Editing a nanobody against the HTH domain of Ycf28

The target was the Crp-type helix-turn-helix (HTH) domain of Ycf28, a putative transcriptional regulator from Porphyra purpurea. The binding site spread across helices and the neighbouring strands and loops.

Target sequence: KSITNRLISLLLLLSEHNGISQNNGILIDLTITHKVLAQIIGSNRVSITRIISKLIHTKFISMQKKKVIIHDPI

Starting nanobody (VHH) sequence: EVQLVESGGGVVQPGGSLRLSCAASGSDFVIVSVYWYRQAAGIERELIATIGLGNRTKYVDSVKGRFTISRDNSENTMYLQMNSLRAEDTGLYYCAARTNPNFRGYRYWGQGTLVTVSS

This is the structural model for those sequences.
């Protein structure tokens, strides 16, 4: 899997185990740095930061006090 | 590129049950959300069940309490458990999936599986 799809898969997994329902999606109730995400996925922080920025731009995710909210477009 | 194949349709008596499956295959994809639609004769295709991020589910009123959507992301397989089937549930059932993180992204569609509820 690509780095992007590995990150999306990780975010989906985290939302299952640590997710809190919000009006606009699922809040992942964990504070995880881009460095730690990169270590889990087997990538580097710069790549993860770039991918996160793209996911924010497309409105798939947003940030609330260093926590990720994944938006459900249903 | 993703391909979806439905299975599990058939003929069943009223009050019976069926479990539909939707298998996804392809290269380098992640299933973000899954949709089940049905189309009865003379009626436009209708969205009946959705499972999205965090396994959050939604159902139309006509199937609530009777149908359950689920998925197994490790097997890229999605399911619709249909219980207490009625004659009006007869139709062609389609799965659809979104693999794009953009909520306006492209959906992949299966070709459908036929469910007939008759006495």
């Amino acid at each position: 899997k690509s780095i992007t799809n590995r990150l999306i898969s990780l975010l989906l997994l985290l939302s299952e185990h640590n997710g809190i329902s919000q009006n606009n999606g699922i809040l992942i109730d964990l504070t995880i740095t881009h460095k730690v995400l990169a270590q889990i996925i087997g990538s580097n922080r710069v790549s993860i930061t770039r991918i996160i920025s793209k996911l924010i731009h497309t409105k798939f995710i947003s940030m609330q006090k260093k926590k990720v909210i994944i938006h459900d477009p249903i | 590129e993703v391909q979806l194949v439905e299975s599990g349709g058939g003929v069943v008596q009223p009050g019976g049950s069926l479990r539909l499956s939707c298998a996804a295959s392809g290269s380098d994809f992640v299933i973000v959300s899954v949709y089940w639609y049905r189309q009865a004769a003379g009626i436009e295709r209708e969205l009946i069940a959705t499972i999205g991020l965090g396994n959050r589910t939604k159902y139309v009123d006509s199937v609530k309490g009777r149908f359950t959507i689920s998925r197994d992301n490790s097997e890229n397989t999605m399911y619709l458990q249909m219980n207490s089937l009625r004659a009006e549930d007869t139709g062609l059932y389609y799965c659809a999936a979104r693999t794009n993180p953009n909520f306006r992204g492209y959906r992949y569609w299966g070709q459908g599986t036929l469910v007939t509820v008759s006495s």

Residues are numbered sequentially along each chain, not by an antibody scheme. In the starting binder's CDR1, D28 hydrogen-bonded to target S2 and N5, V30 lay against target N5 and I8, and V32 met target F60. In CDR2, L53 rested on target I70 and D72, N55 hydrogen-bonded to target E16, and R56 touched target I26. In CDR3, R98 lay on target P73, and P101 on target I8 and F60.

All structures and binding outcomes here were predicted, with no affinity measurements behind them. Each step edited the current lead, the best binder up to that point, and was compared with it.

1. D28T+G52Y+F103Y replaced the aspartate bonded to target S2 and N5, along with two residues that had no steady contact. Predicted affinity was about the same, and the starting design remained the lead. The variant could not be placed reliably on the target, so its contacts offered no explanation.

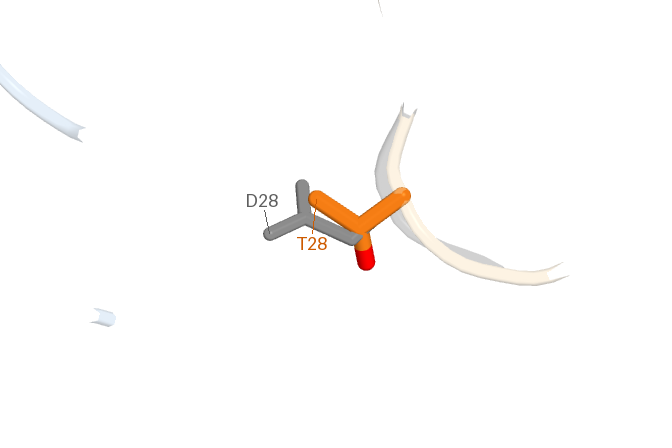
D28T, with the old binder overlaid on the new pose, the old side chain gray and the new one orange; target residues, blue elsewhere, are too distant to appear. Each close-up shows one of several predicted models, with close polar atoms joined by dashes; some don't hold up in repeat predictions, and the text doesn't count them.

2. S33Y put a large aromatic residue in place of a CDR1 serine that made no lasting contact. The modelled interaction got stronger, and the edit was carried forward. Y33 hydrogen-bonded to target D72 and lay against it and P73, probably by spanning a gap that serine could not. Elsewhere, binder N100 gained a hydrogen bond to target N5.

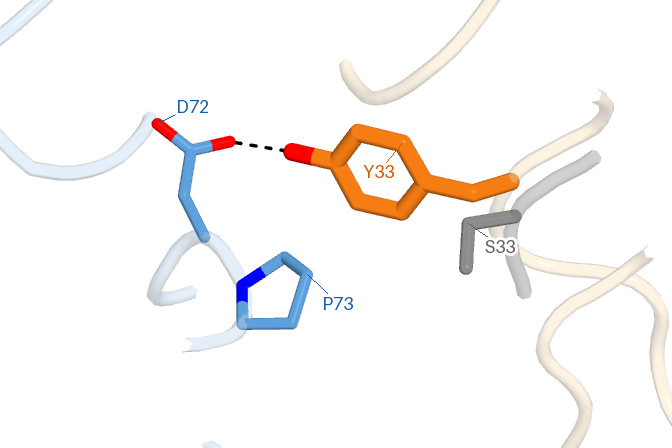
S33Y beside target D72 and P73.

3. N100I removed the CDR3 amide that bonded to target N5 and leaned on target I8. The variant scored far below the current lead and was dropped. No dependable pose emerged. Isoleucine cannot make a side-chain hydrogen bond, but whether that caused the decline was unclear.

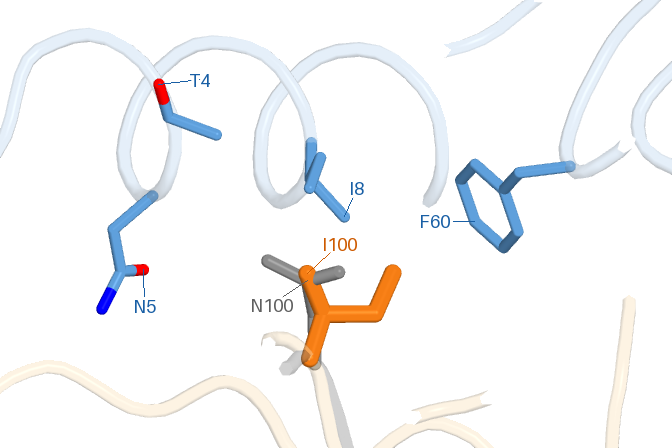
N100I with target T4, N5, I8 and F60.

4. K58S+N100I+G105Q combined the same replacement beside target N5 and I8 with edits at two positions lacking steady contacts. The predicted effect was strongly negative, and the lead stood. The pose was again uncertain. N100I might have been enough to account for the result, and its companions did not rescue it.

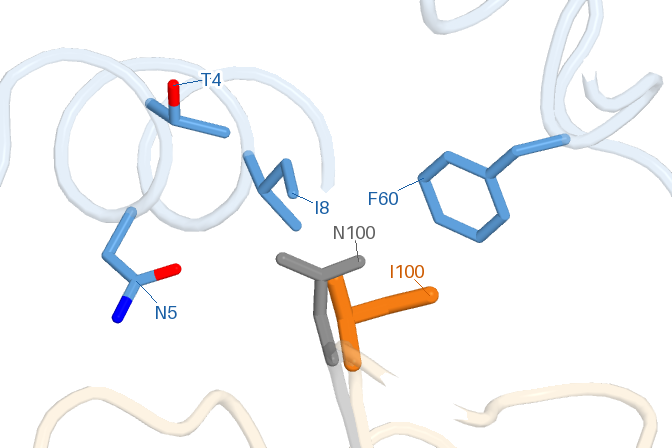
N100I in the triple variant, near target T4, N5, I8 and F60.

5. R56A shortened a CDR2 arginine that, in the current lead, formed a salt bridge with target D72 and hydrogen bonds to target S21 and the G25 backbone. Predicted affinity was lower, so arginine stayed. A56 made no steady contact, and binder Y33 no longer nestled against target D72. Losing this polar network was the likely cost.

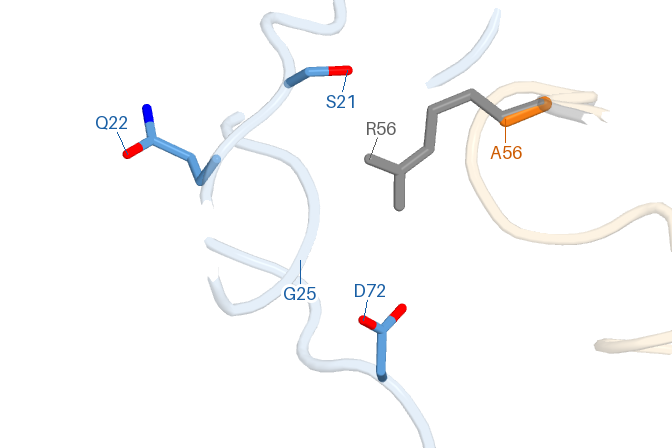
R56A with target S21, Q22, G25 and D72.

6. Y35F took the hydroxyl from a tyrosine that only grazed target P73. The modelled interaction got weaker, and the edit was discarded. The variant had no reliable pose. The hydroxyl may have supported the binder's own loops, since so slight a contact hardly explained the loss.

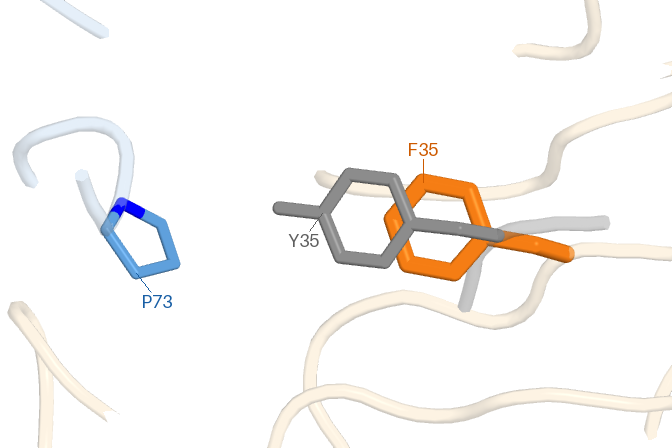
Y35F next to target P73.

7. N100F+R104P changed two CDR3 residues, the first touching target N5 and I8 and the second target K59. The pair scored about level with the current lead and was not kept. F100 settled among target T4, I8, L55 and F60, while P104 met target P73. The new hydrophobic contacts may have been offset by the lost hydrogen bond to target N5 or by proline's constraint on the loop.

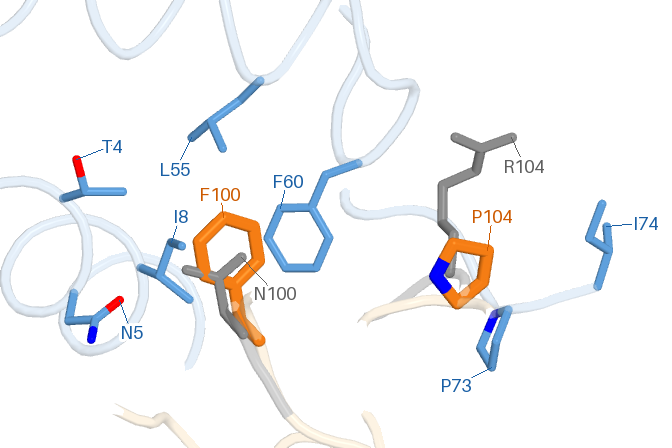
N100F+R104P with target T4, N5, I8, L55, F60, P73 and I74.

8. T99I+N100I+P101L made three consecutive CDR3 positions aliphatic. Of the old residues, only N100 then engaged the target, at N5 and I8. Predicted affinity was slightly higher, and this became the current lead. I100 lay against target I8 and F60, while I99 and L101 had no steady contacts. Binder F103 now reached target T4 and I51, and the backbone of binder F29 took over from D28 in bonding to target N5. Because N100I alone had fared so poorly, its new neighbours probably changed how the loop sat.

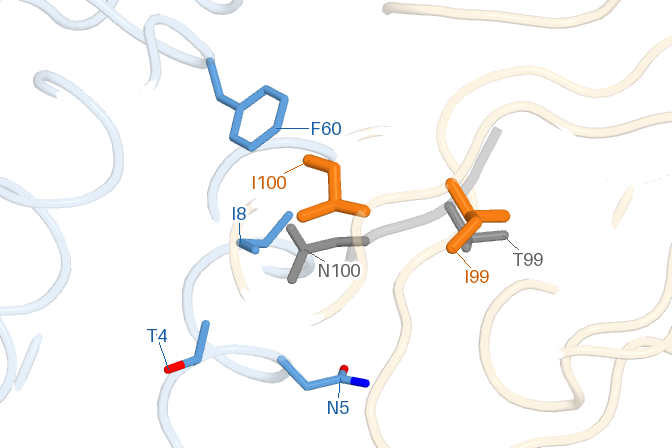
T99I+N100I near target T4, N5, I8 and F60.

9. F103M substituted a flexible chain for the ring lying across target T4, I51, K54 and L55. The predicted effect was negative, and phenylalanine was retained. M103 lost target I51 while keeping the other partners, suggesting that a broad, rigid ring covered this helical surface better.

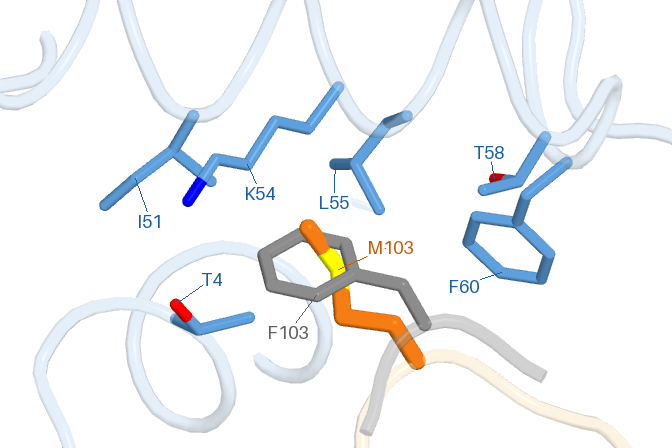
F103M among target T4, I51, K54, L55, T58 and F60.

10. Y33V+I100F shrank the tyrosine that engaged target D72 and P73 and enlarged the isoleucine touching target I8 and F60. The variant scored above the current lead and replaced it. V33 only brushed target D72, but F100 added target T4 and L55 to its predecessor's contacts. Fuller coverage of this largely hydrophobic patch plausibly outweighed the lost hydrogen bond, although neither edit was tested alone.

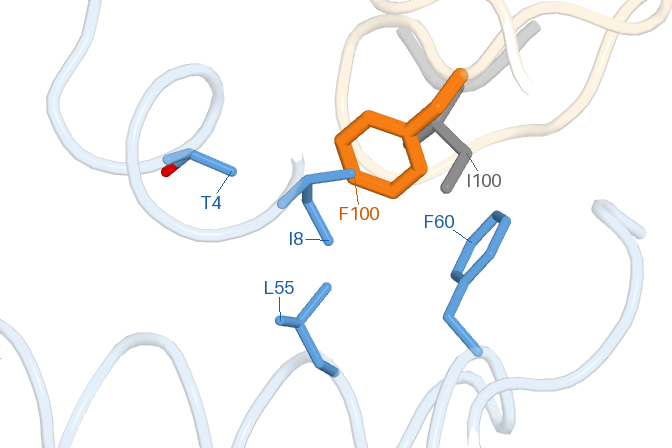
I100F with target T4, I8, L55 and F60.

11. G54R+I99T gave a long, charged side chain to a CDR2 glycine that skimmed target S15, E16 and I26, and restored threonine at a position without steady contacts. The modelled interaction got much weaker, and neither edit was kept. R54 met target I26, but the binder shifted, taking its L53 away from target I26 and I70. Crowding at position 54 was a possible cause, though I99T could also have contributed.

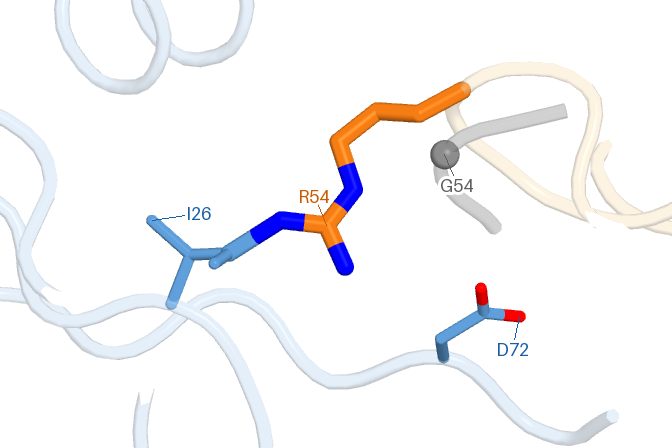
G54R with target I26 and D72, the old binder overlaid on the new pose.

12. L53F enlarged the CDR2 leucine resting on target G25, I26 and I70. Predicted affinity was probably lower, so leucine stayed. F53 left target G25, kept the other two partners and added target L12, H71 and D72. The wider contact brought no evident benefit, perhaps because a flat ring matched these strands less well.

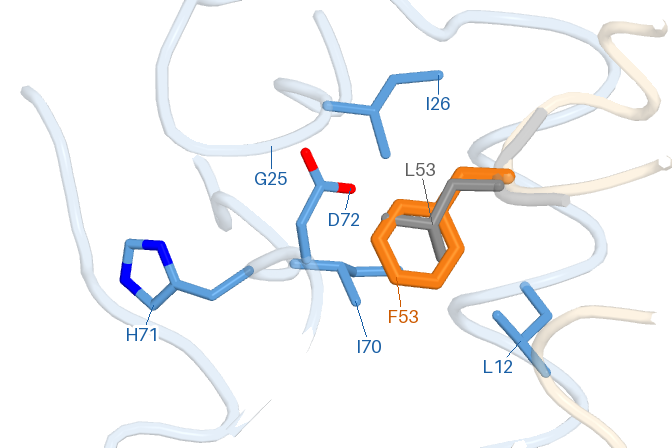
L53F among target L12, G25, I26, I70, H71 and D72.

13. N55H+R56D replaced the asparagine bonded to target E16 and reversed the charge of an arginine that by now only grazed target S21. The pair scored far below the current lead and was set aside. H55 lost the hydrogen bond, and D56 sat close to the likewise negative target E16. The pose moved, separating binder D28 from target S2. Repulsion and the missing bond may both have mattered.

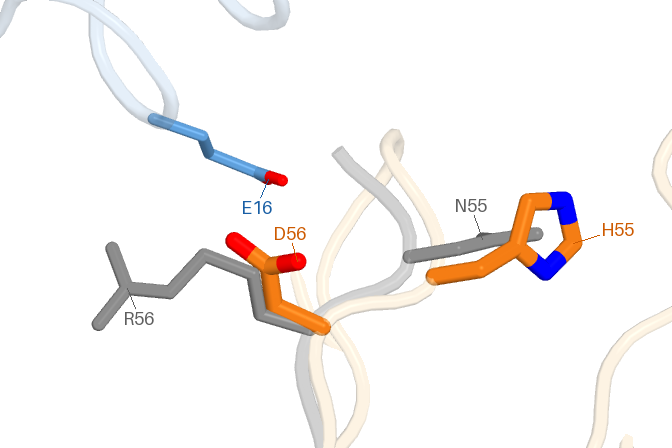
N55H+R56D near target E16, the old binder overlaid on the new pose.

14. R56I put a branched hydrophobic residue in place of the same arginine at the edge of target S21. The predicted effect was roughly neutral, leaving the lead unchanged. I56 lightly touched target S21 and I26. Binder N55 lost its bond to target E16, while the backbone of binder G54 gained one to target S15. Arginine seemed more dispensable than in step 5, perhaps because its salt bridge was already absent.

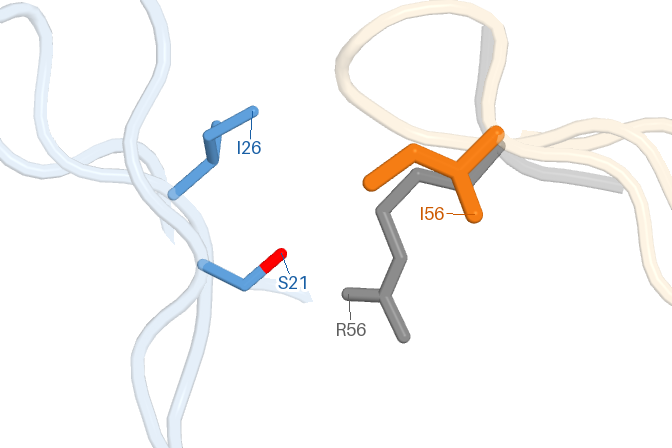
R56I beside target S21 and I26.

15. L53M+R98W+F103I altered three contact points: L53 on target G25, I26 and I70; R98 on target P73; and F103 on target T4, I51, K54 and L55. Predicted affinity was lower, and all three edits were dropped. M53 exchanged target G25 and I26 for L12, H71 and D72, and W98 added target F60. I103 kept only target K54 and L55. That reduced coverage echoed step 9, but the loss could not be assigned to one edit.

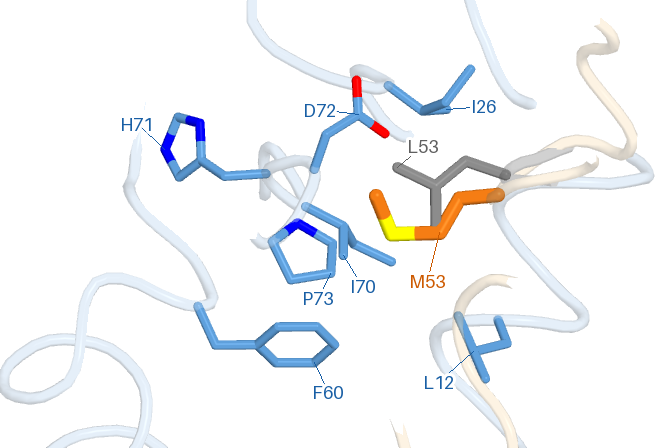
L53M with target L12, I26, F60, I70, H71, D72 and P73.

16. V32F+L53V enlarged the valine then lying on target P73 and shortened the leucine on target G25, I26 and I70. The modelled interaction became far weaker, and the lead was retained. With no trustworthy pose, crowding at binder position 32 and lost reach at 53 remained conjectures.

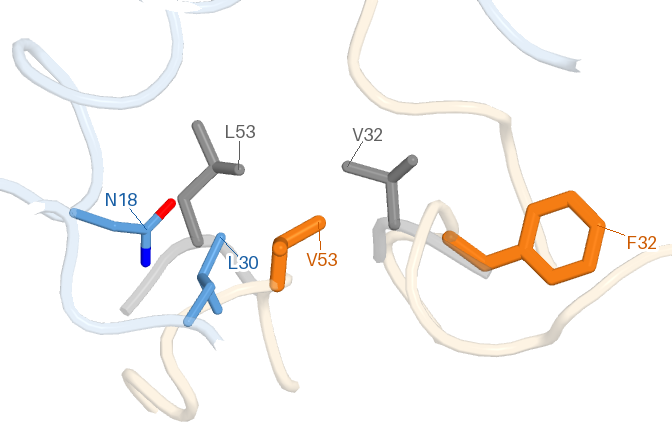
V32F+L53V with target N18 and L30, the old binder overlaid on the new pose.

17. G54N added a small polar side chain where glycine skimmed target S15, E16 and I26. It scored below the current lead and was not adopted. N54 hydrogen-bonded to target E16 and the backbone of target L12 and L13. However, the binder shifted, its D28 losing target S2 and its L53 losing target I26. The new bonds apparently did not repay that displacement.

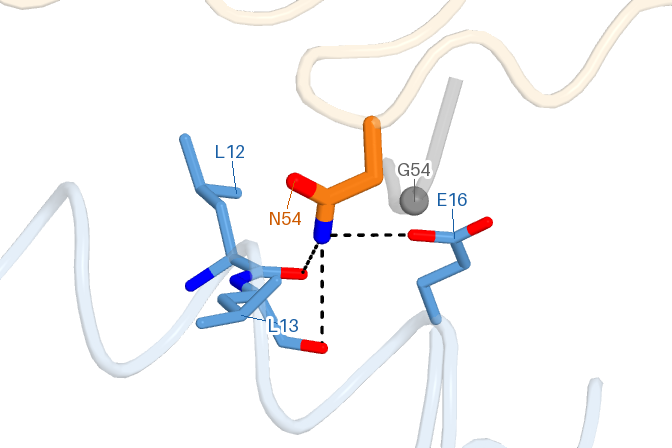
G54N with target L12, L13 and E16, the old binder overlaid on the new pose.

18. F29T+G54H+R56S changed the residue whose backbone bonded to target N5, the glycine near target S15, E16 and I26, and the arginine near target S21. The predicted effect was large and negative, so none was carried forward. T29 lost the backbone bond, while H54 bonded to the backbone of target S9 and S56 to target E16. The pose shifted, and CDR1 lost contacts with target S2 and I8, which probably contributed.

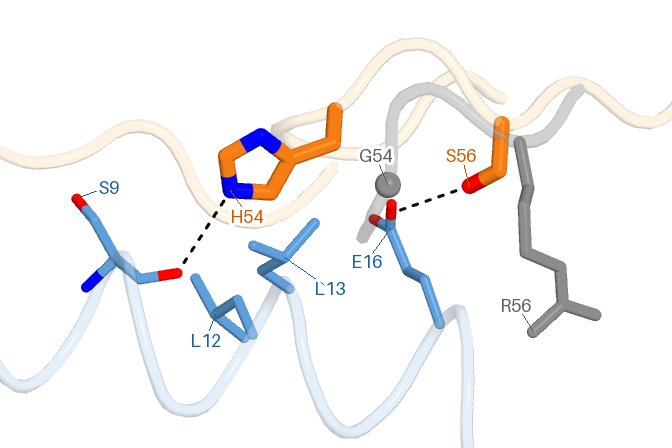
G54H+R56S with target S9, L12, L13 and E16, the old binder overlaid on the new pose.

19. G54H alone replaced the glycine beside target S15, E16 and I26. Predicted affinity was much lower, and glycine stayed. H54 pressed against target L13 and E16, and the displaced binder again lost its D28 bonds to target S2 and its V30 contact with target I8. Histidine was thus sufficient for a large loss. Every variant with a side chain here had moved, suggesting that the lead's pose left no room for one.

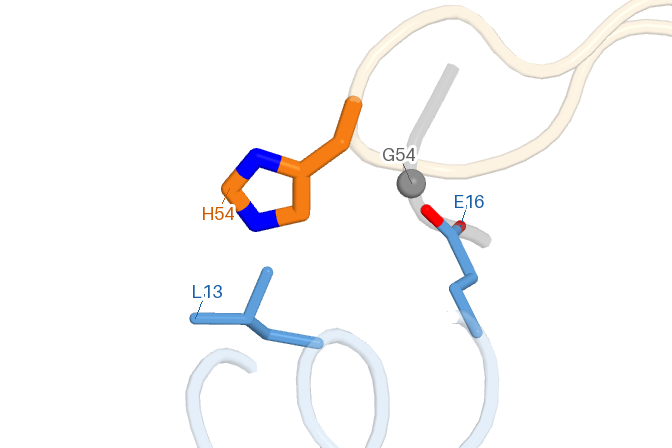
G54H with target L13 and E16, the old binder overlaid on the new pose.

The best design was the lead from step 10, which differed from the start by S33V+T99I+N100F+P101L. Its predicted affinity was far higher than the starting binder's, and its interface was modelled with moderate confidence.

Final sequence: EVQLVESGGGVVQPGGSLRLSCAASGSDFVIVVVYWYRQAAGIERELIATIGLGNRTKYVDSVKGRFTISRDNSENTMYLQMNSLRAEDTGLYYCAARIFLNFRGYRYWGQGTLVTVSS

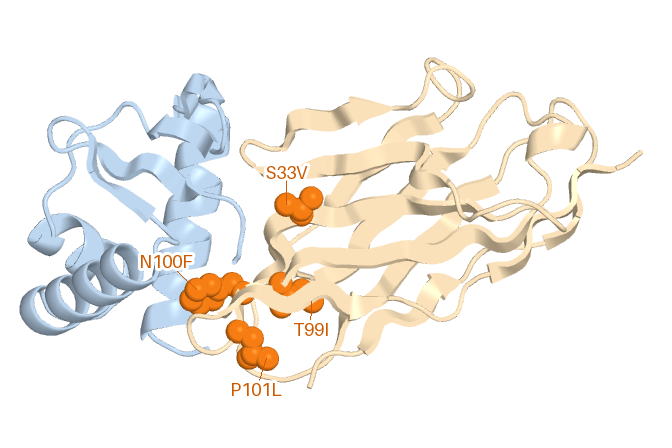
The final complex, with the target pale blue, the binder pale orange and side chains that differ from the start as orange spheres.

For this target, the predictions favored two aromatic rings in CDR3: binder F100 against target T4, I8, L55 and F60, and binder F103 against target T4, I51, K54 and L55. Methionine was a poorer choice at 103. Hydrophobic residues at 100 were part of a gain only alongside binder I99 and L101, so that stretch is best treated as a unit.

In CDR2, they favored leucine at 53 against target G25, I26 and I70, glycine at 54, and asparagine at 55 as a hydrogen-bond partner for target E16. Binder position 56 accepted arginine or isoleucine in the final background. CDR1 held the target's N-terminal end, with D28 bonded to target S2, the F29 backbone to target N5, and the small hydrophobic V30 against target N5 and I8. Binder V32 and R98 covered target P73.

The predictions argued against adding a side chain at binder position 54, removing the hydroxyl of binder Y35 and, less surely, putting an aromatic ring at 53. Combinations that brought an acidic residue near target E16, or enlarged binder V32 while shortening L53, also fared poorly. Preserving the pose that engaged all three loops appeared to matter more than adding local contacts.